Client: My target is a quercetin dioxygenase-like cupin family protein from Nocardiopsis: MADFATTDARVEFDHGHTEAVHLGGQFLNRMTLEPGWRWSEHMGAEAGTDLCMRTHTCLGMEGTLAFRTADGEEQRVGPGQVAFIPPGHDAWVEGDEPAVIVEWSMDR

The starting nanobody, numbered sequentially along its chain, is: QVQLQESGGGLVQAGGSLRLSCAASGSGSVVLLMGWYRQAPGKQRELVAHSLRKGETDYADSVKGRFTISRDNAKNTVYLQMNSLKPEDTAVYYCNANFLLRDGGNEDYWGQGTQVTVSS

Here is the predicted structure of the unmutated complex.
């Protein structure tokens, strides 16, 4: 069992933070993103790209995360929704509440 | 930029001991998983041991009871104490680390390797 509330694996960034746990051969990350957060504004400079080139499989916990994929499609992830987000996307928090999402990936 | 530097390899007689260390350097990130892999000539790289930040460890069956992994999170350094060494432990040993990056993603990094040679 693991708990995001007790992990010491945490990174801070402008308009949010990520907490990480490892369980059953998987990394699970909980991202808390404040209103006004946008990947291209707040993350792109450090990543060195205009758009996020990572693949995400995620579950919405709170608030709404919007994203636009390379084909120009826009979608939203809210509480209880699960999404696959391919590389070449931008993303932003919609509304006045933080977006909280959990994403997972296999290690090794 | 992230770097992993291994040290502590060398030549040792069967039954002897070695201690490997690996220091991770880099800015703004958290090291989640650190561990050791090894590769003998003509074989695939295999897991030896890995350790999570909270002290959970996992070992290959072939090294259980002989090798001990430990970490110093303050120094981002992982150690492998290798006891009761056998000729079949001969390999290049690679440090591996997974980072939680400032963009919220996970990324694996590898060291350049350190040779361990166990003579009979």
């Amino acid at each position: 069992m693991a708990d995001f509330a007790t992990t010491d694996a945490r990174v801070e960034f402008d308009h949010g933070h990520t907490e990480a746990v490892h369980l059953g051969g998987q990394f699970l990350n909980r991202m808390t993103l404040e209103p006004g957060w946008r990947w291209s504004e707040h993350m792109g400079a450090e990543a060195g790209t205009d758009l996020c080139m990572r693949t995400h499989t995620c579950l919405g916990m709170e608030g709404t995360l919007a994203f636009r994929t390379a084909d120009g499609e826009e979608q939203r992830v809210g509480p209880g929704q699960v999404a696959f987000i391919p590389p070449g996307h931008d993303a932003w928090v919609e509304g006045d509440e933080p977006a909280v999402i959990v994403e997972w990936s296999m290690d090794r | 930029q992230v770097q992993l530097q291994e040290s502590g390899g060398g030549l040792v007689q069967a039954g002897g001991s070695l201690r490997l260390s690996c220091a991770a350097s880099g800015s703004g990130s958290v090291v989640l998983l650190m561990g050791w892999y090894r590769q003998a000539p003509g074989k695939q790289r295999e897991l030896v041991a890995h350790s999570l930040r909270k002290g959970e460890t996992d070992y290959a069956d072939s090294v259980k009871g002989r090798f001990t992994i430990s970490r110093d999170n303050a120094k981002n350094t992982v150690y492998l104490q290798m006891n009761s060494l056998k000729p079949e432990d001969t390999a290049v040993y690679y440090c591996n680390a997974n980072f939680l990056l400032r963009d919220g993603g996970n990324e694996d990094y590898w060291g350049q390797g350190t040779q361990v040679t166990v003579s009979s």

Where does it sit?

Consultant: Across the target's strands and neighbouring loops. Binder Val30, Leu32, Leu33 and Leu100 cover a largely nonpolar patch formed by target Ala9, Val11, Thr18, Ala20 and Phe27. Around it, salt bridges reach target Asp8, Glu46 and Arg54. All structures and binding effects here are computed, not measured.

Client: Suppose I claim that Leu33Phe, in CDR1, leaves binding about the same. True or false?

Consultant: False; predicted binding is far worse. Leu33 rests against target Phe27, and with phenylalanine there is no reliable model of the complex. The ring may be too bulky there. The starting sequence remains our working design.

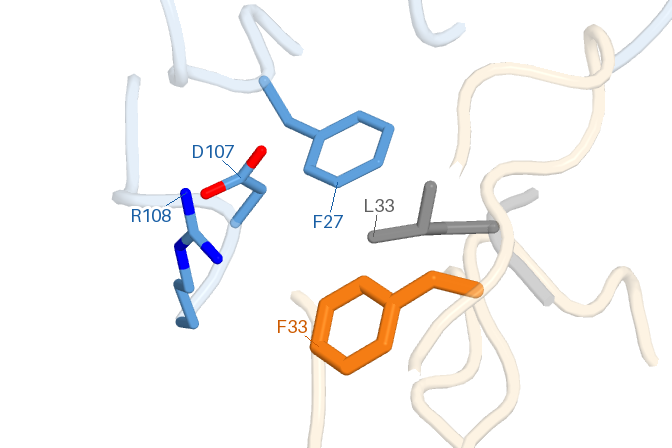
Leu33Phe near target Phe27, Asp107 and Arg108, with the old side chain gray, the new one orange and target residues blue. Only one of the repeated predictions is pictured each time, with dashes for its possible hydrogen bonds; the discussion ignores those that don't recur across predictions.

Client: Does Phe99Leu, in CDR3, make a tighter or looser binder?

Consultant: Neither; predicted affinity is about the same. Neither side chain holds a steady contact with the target, which may explain the indifference. Phe99 stays.

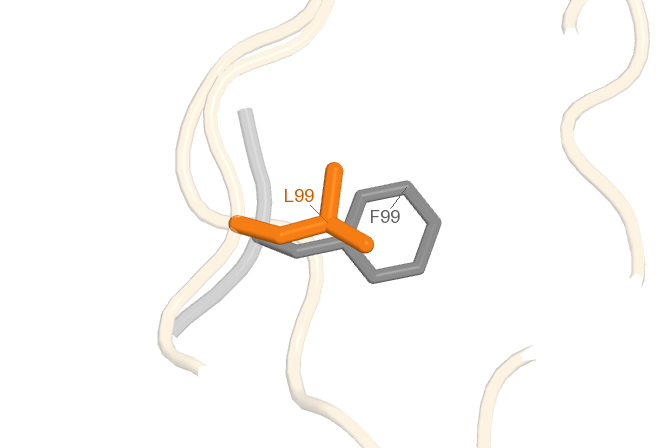
Phe99Leu, with no target residue close enough to draw.

Client: How do Leu32Glu in CDR1 and Leu52Phe in CDR2 together alter recognition?

Consultant: Predicted recognition is essentially unchanged. Phe52 lies against target His22, as leucine does. Glu32 keeps target Phe27 but loses Ala20 and approaches the like-charged target Asp8. That looks unfavorable, so the contacts don't explain the tolerance. Neither mutation is kept.

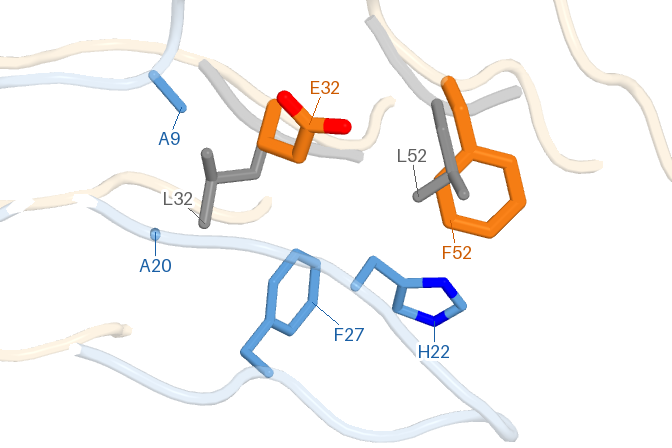
Leu32Glu and Leu52Phe with target Ala9, Ala20, His22 and Phe27.

Client: Would you expect Leu32Gln, with Ala97Leu in CDR3, to help engagement?

Consultant: No, the pair is predicted to hinder it. Gln32 keeps target Phe27 but loses Ala20, and binder Asn106 loses its hydrogen bond to target Asn29. Position 97 has no lasting target contact either way, though a larger residue might shift CDR3. The blame can't be divided, and both are dropped.

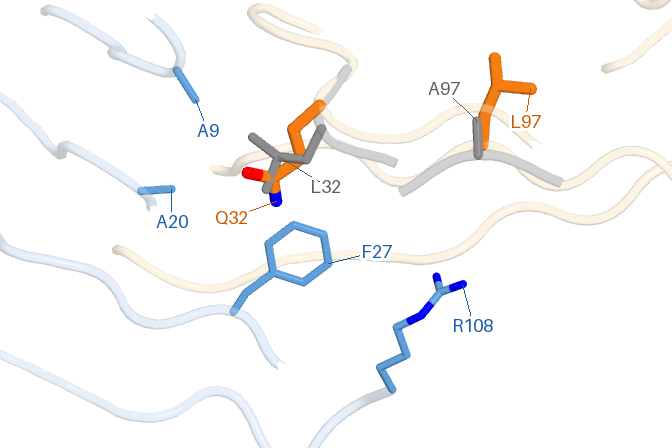
Leu32Gln and Ala97Leu with target Ala9, Ala20, Phe27 and Arg108.

Client: Does Arg53Lys, in CDR2, improve binding, or is it a liability?

Consultant: Neither; it is neutral in the predictions. Lysine preserves the salt bridge to target Asp8 and adds a hydrogen bond to its backbone, while losing target Ala9. Binder Leu32 also slips off target Ala20. Either positive side chain seems to serve, and Arg53 stays.

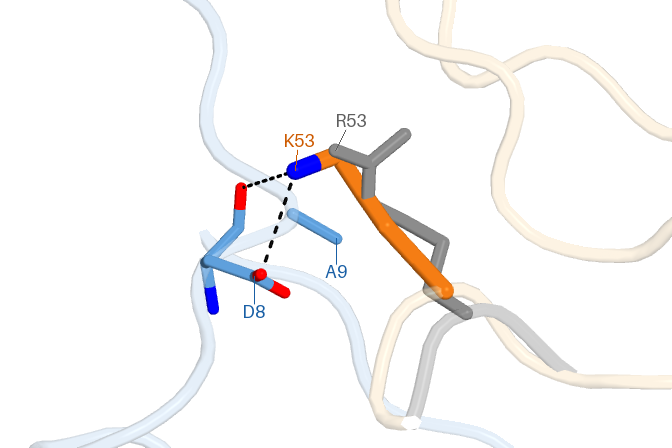
Arg53Lys beside target Asp8 and Ala9.

Client: Choose a label for Leu101Phe, in CDR3: beneficial, detrimental or neutral.

Consultant: Detrimental, as modelled. Leu101 only grazes target Val11 and Arg54, and phenylalanine grazes just the latter. Its CDR3 neighbours gain packing, but binder Val30 and Arg53 lose target Ala9, so the ring may change how the nanobody sits. Leu101 stays.

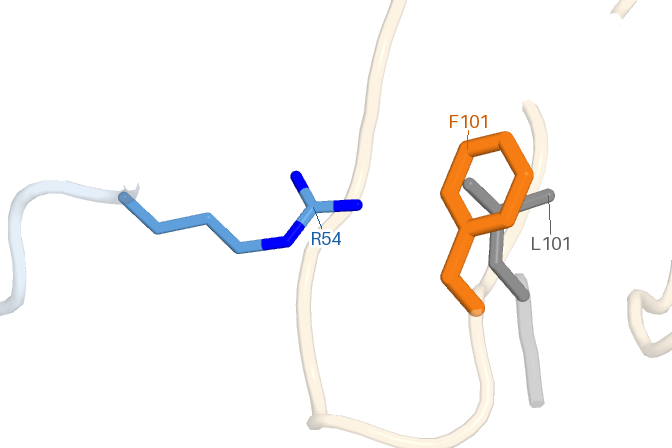
Leu101Phe beside target Arg54.

Client: Asn98Met with Leu100Asn, both in CDR3, binds about as well as the working design. True or false?

Consultant: False; computed binding is far worse. Asn98 touches target Phe27, and Leu100 covers target Val11, Thr18 and Ala20. The variant cannot be placed with confidence. A polar amide plausibly suits that nonpolar patch poorly, but this trial doesn't separate the mutations. Neither is kept.

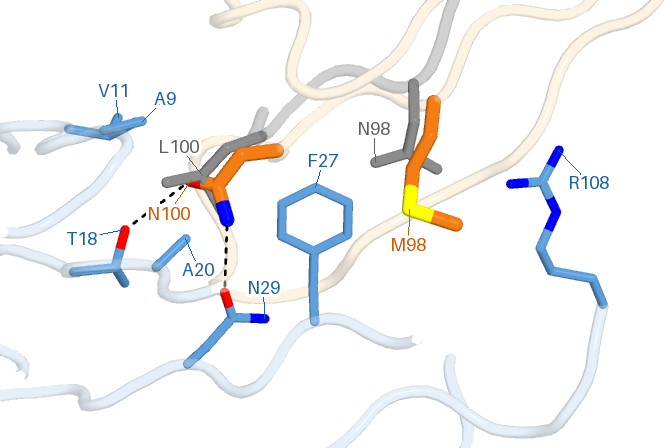
Leu100Asn and Asn98Met with target residues including Val11, Thr18, Ala20 and Phe27.

Client: Is the CDR3 variant with Asp103Phe and Asn106Gly tighter or looser?

Consultant: Looser, by prediction. Position 103 trades its salt bridge with target Arg54 for packing against the target's helical Met43, Glu46 and Ala47. Gly106 gives up asparagine's contact with target Phe27 and its hydrogen bonds to target Asn29 and Arg54. Those losses may outweigh the new packing. Both are dropped.

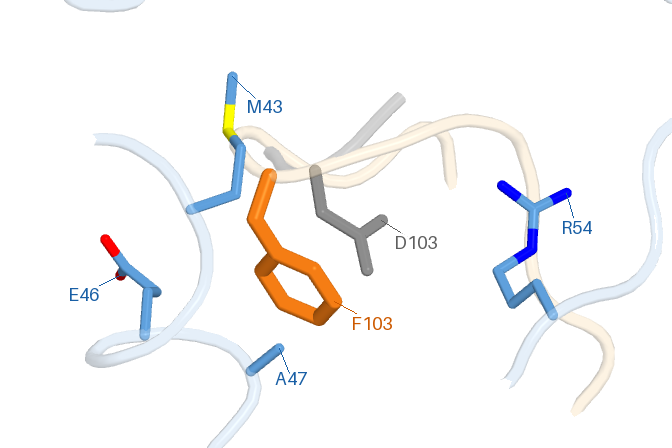
Asp103Phe with target Met43, Glu46, Ala47 and Arg54.

Client: What do Leu101Thr and Asn106Ile do to recognition?

Consultant: Modelled recognition worsens. Thr101, like leucine, only skims the target. Ile106 still meets target Phe27, but the hydrogen bonds to target Asn29 and Arg54 disappear. That suggests packing alone cannot replace asparagine, although Thr101 may contribute. The working design is unchanged.

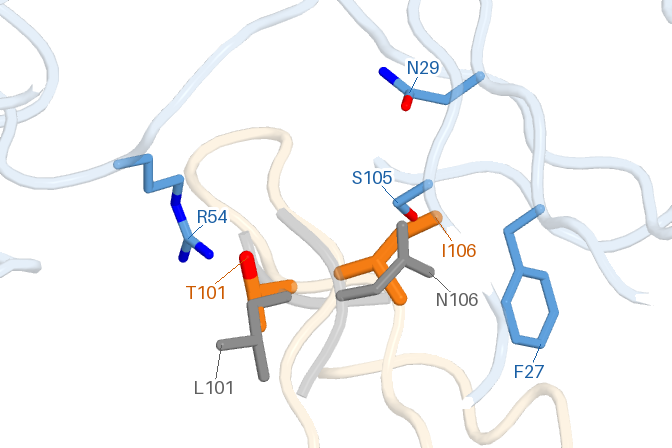
Asn106Ile and Leu101Thr with target Phe27, Asn29, Arg54 and Ser105.

Client: Should Asn98Trp with Asp103Ile help the binder engage?

Consultant: Yes, the pair is expected to help. Trp98 keeps target Phe27 and reaches target Asp107, packing against it and hydrogen bonding to its backbone. Ile103 gives up the salt bridge to target Arg54, lies against target Glu46 and Ala47, and makes a backbone hydrogen bond to target Trp39. Broader packing at either position could explain the gain. Both enter the working design.

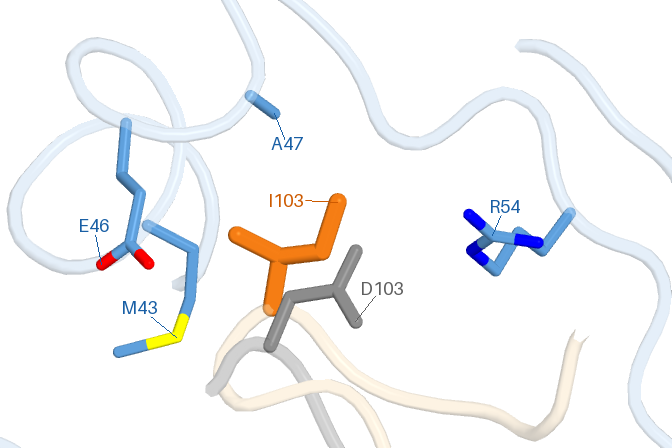
Asp103Ile with target Met43, Glu46, Ala47 and Arg54.

Client: Is Val30Gly in CDR1, together with Asn106Lys, an improvement or a liability?

Consultant: A large predicted liability, leaving no trustworthy bound structure. Glycine removes the side chain covering target Ala9 and Val11, while lysine puts a long, charged group where asparagine meets target Phe27 and Asn29. Either could be responsible, and neither is kept.

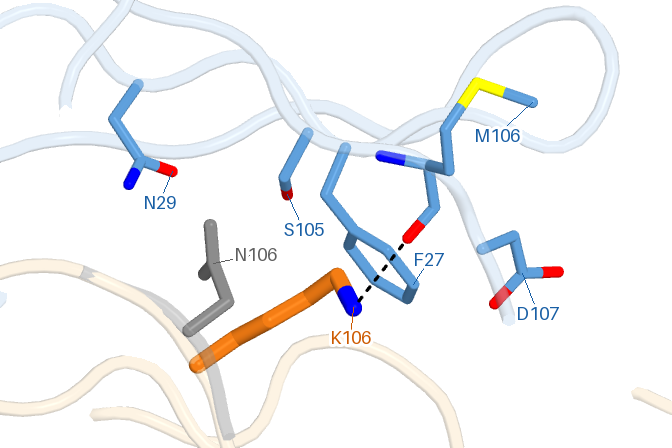
Asn106Lys with target Phe27, Asn29, Ser105, Met106 and Asp107.

Client: Is Lys54Arg, in the binder's CDR2, beneficial, detrimental or neutral?

Consultant: Neutral, as computed. Lysine brushes target Thr6, Thr7 and Asp8, and arginine brushes only Asp8. With the charge preserved and contact so light, there is probably little to gain or lose. It isn't adopted in this trial.

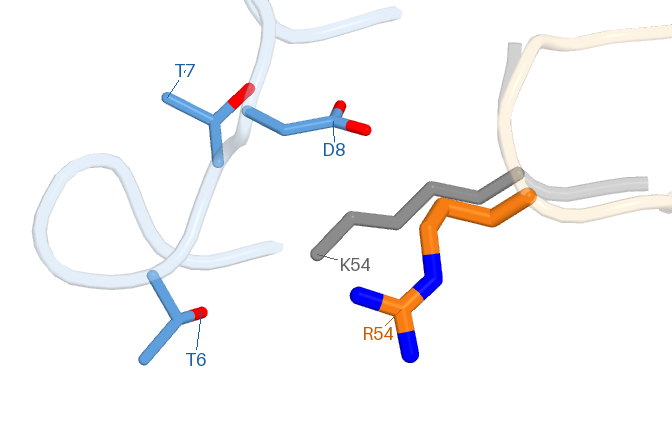
Binder Lys54Arg near target Thr6, Thr7 and Asp8.

Client: True or false: Leu100Ser with Ile103Val leaves binding about equal?

Consultant: False; predicted binding is far worse. Leu100 now rests on target Arg10, Val11, Thr18 and Ala20, whereas serine hardly reaches Val11 and Ala20. Val103 keeps target Glu46 and Ala47 but loses the hydrogen bond to target Trp39. Lost leucine packing seems the likelier cause, though it isn't isolated. Both are dropped.

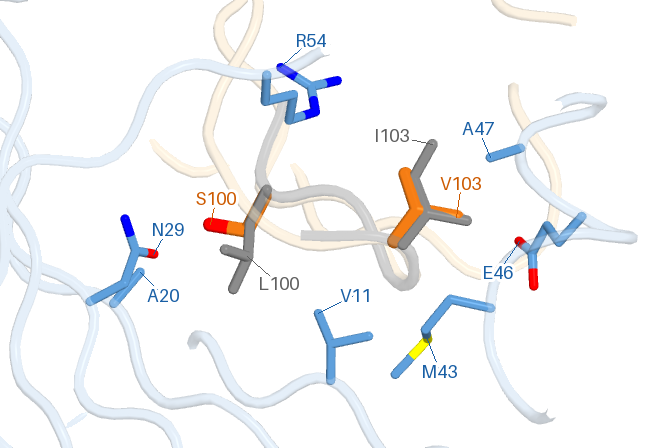
Ile103Val and Leu100Ser with target residues including Val11, Ala20, Glu46 and Ala47.

Client: Relative to the working design, is Leu52Asp tighter or looser?

Consultant: Tighter, by prediction. Leucine packs against target His22, while aspartate makes only glancing contact, so the contacts don't explain the gain. A carboxylate may suit the neighbouring histidine, but that is conjecture. Asp52 joins the working design.

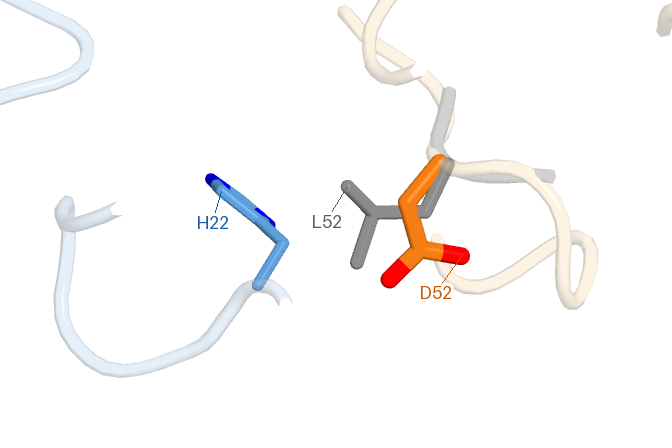
Leu52Asp beside target His22.

Client: How does Leu33Arg alter recognition?

Consultant: Predicted recognition worsens. Leu33 now touches target His22, Phe27 and Asp107. Arginine forms a salt bridge with that aspartate but leaves both rings, and binder Trp98 and Ile103 lose their hydrogen bonds to the target. The charge pairing apparently can't repay the poorer fit. Leu33 stays.

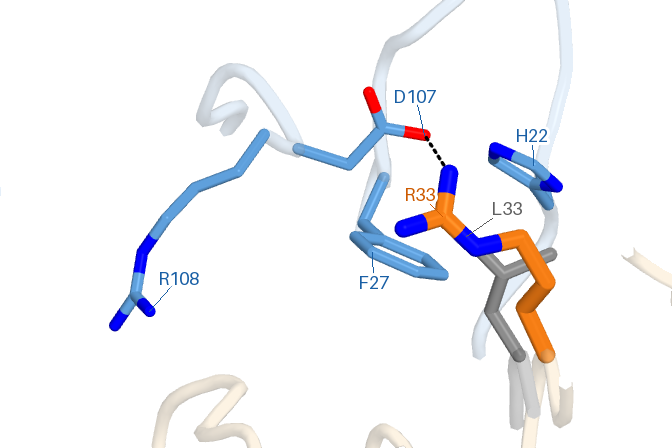
Leu33Arg with target His22, Phe27, Asp107 and Arg108.

Client: Would you expect Lys54Arg, combined with Gly104Asn in CDR3, to help?

Consultant: Yes, predicted engagement improves. Binder Lys54 has no stable target contact in this background, whereas arginine hydrogen bonds to the backbone of target Met1 and rests on Ala2. Asn104 keeps glycine's backbone hydrogen bond to the target's own Arg54. Binder Ile103 gains target Met43 but loses its bond to Trp39, and some packing against target Val11 and Glu46 goes. Lys54Arg alone is neutral in the earlier background, so neither mutation gets sole credit. Both are kept.

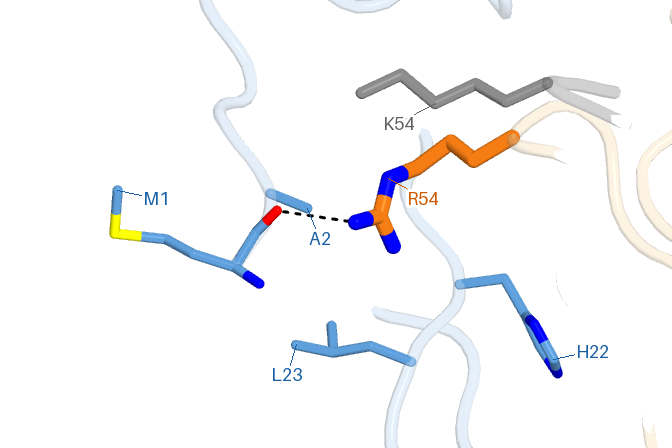
Binder Lys54Arg with target Met1, Ala2, His22 and Leu23.

Client: Which design comes out best overall?

Consultant: The one carrying Leu52Asp, Lys54Arg, Asn98Trp, Asp103Ile and Gly104Asn. It is predicted to bind far better than the start, with a confidently modelled interface. Its sequence is: QVQLQESGGGLVQAGGSLRLSCAASGSGSVVLLMGWYRQAPGKQRELVAHSDRRGETDYADSVKGRFTISRDNAKNTVYLQMNSLKPEDTAVYYCNAWFLLRINGNEDYWGQGTQVTVSS

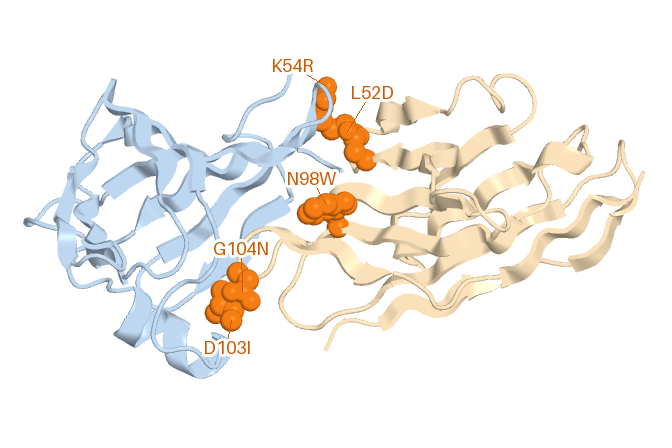
The final complex, with the target pale blue, the binder pale orange and side chains that differ from the start as orange spheres.

Client: What does this target want from a binder?

Consultant: The predictions favor a nonpolar centre: Leu100 on the target's strands around Val11 and Ala20, and Leu33 against target Phe27. They favor a large aromatic at 98 reaching target Asp107 and a branched hydrophobe at 103 on the target's helix, though those arrive as a pair.

Around that centre, they favor polar partners. Asn106 hydrogen bonds to target Asn29, and in the final model Asp52 hydrogen bonds to target His22. A positive residue at 53 pairs with target Asp8, and binder Arg54 with Asn104 is favored as a combination. Binder Asp58, Arg102 and Glu107 form salt bridges whose importance is untested.

They argue against phenylalanine or arginine at 33 and phenylalanine at 101. On the evidence of paired mutations, they also discourage small polar residues at 100 and replacing Asn106.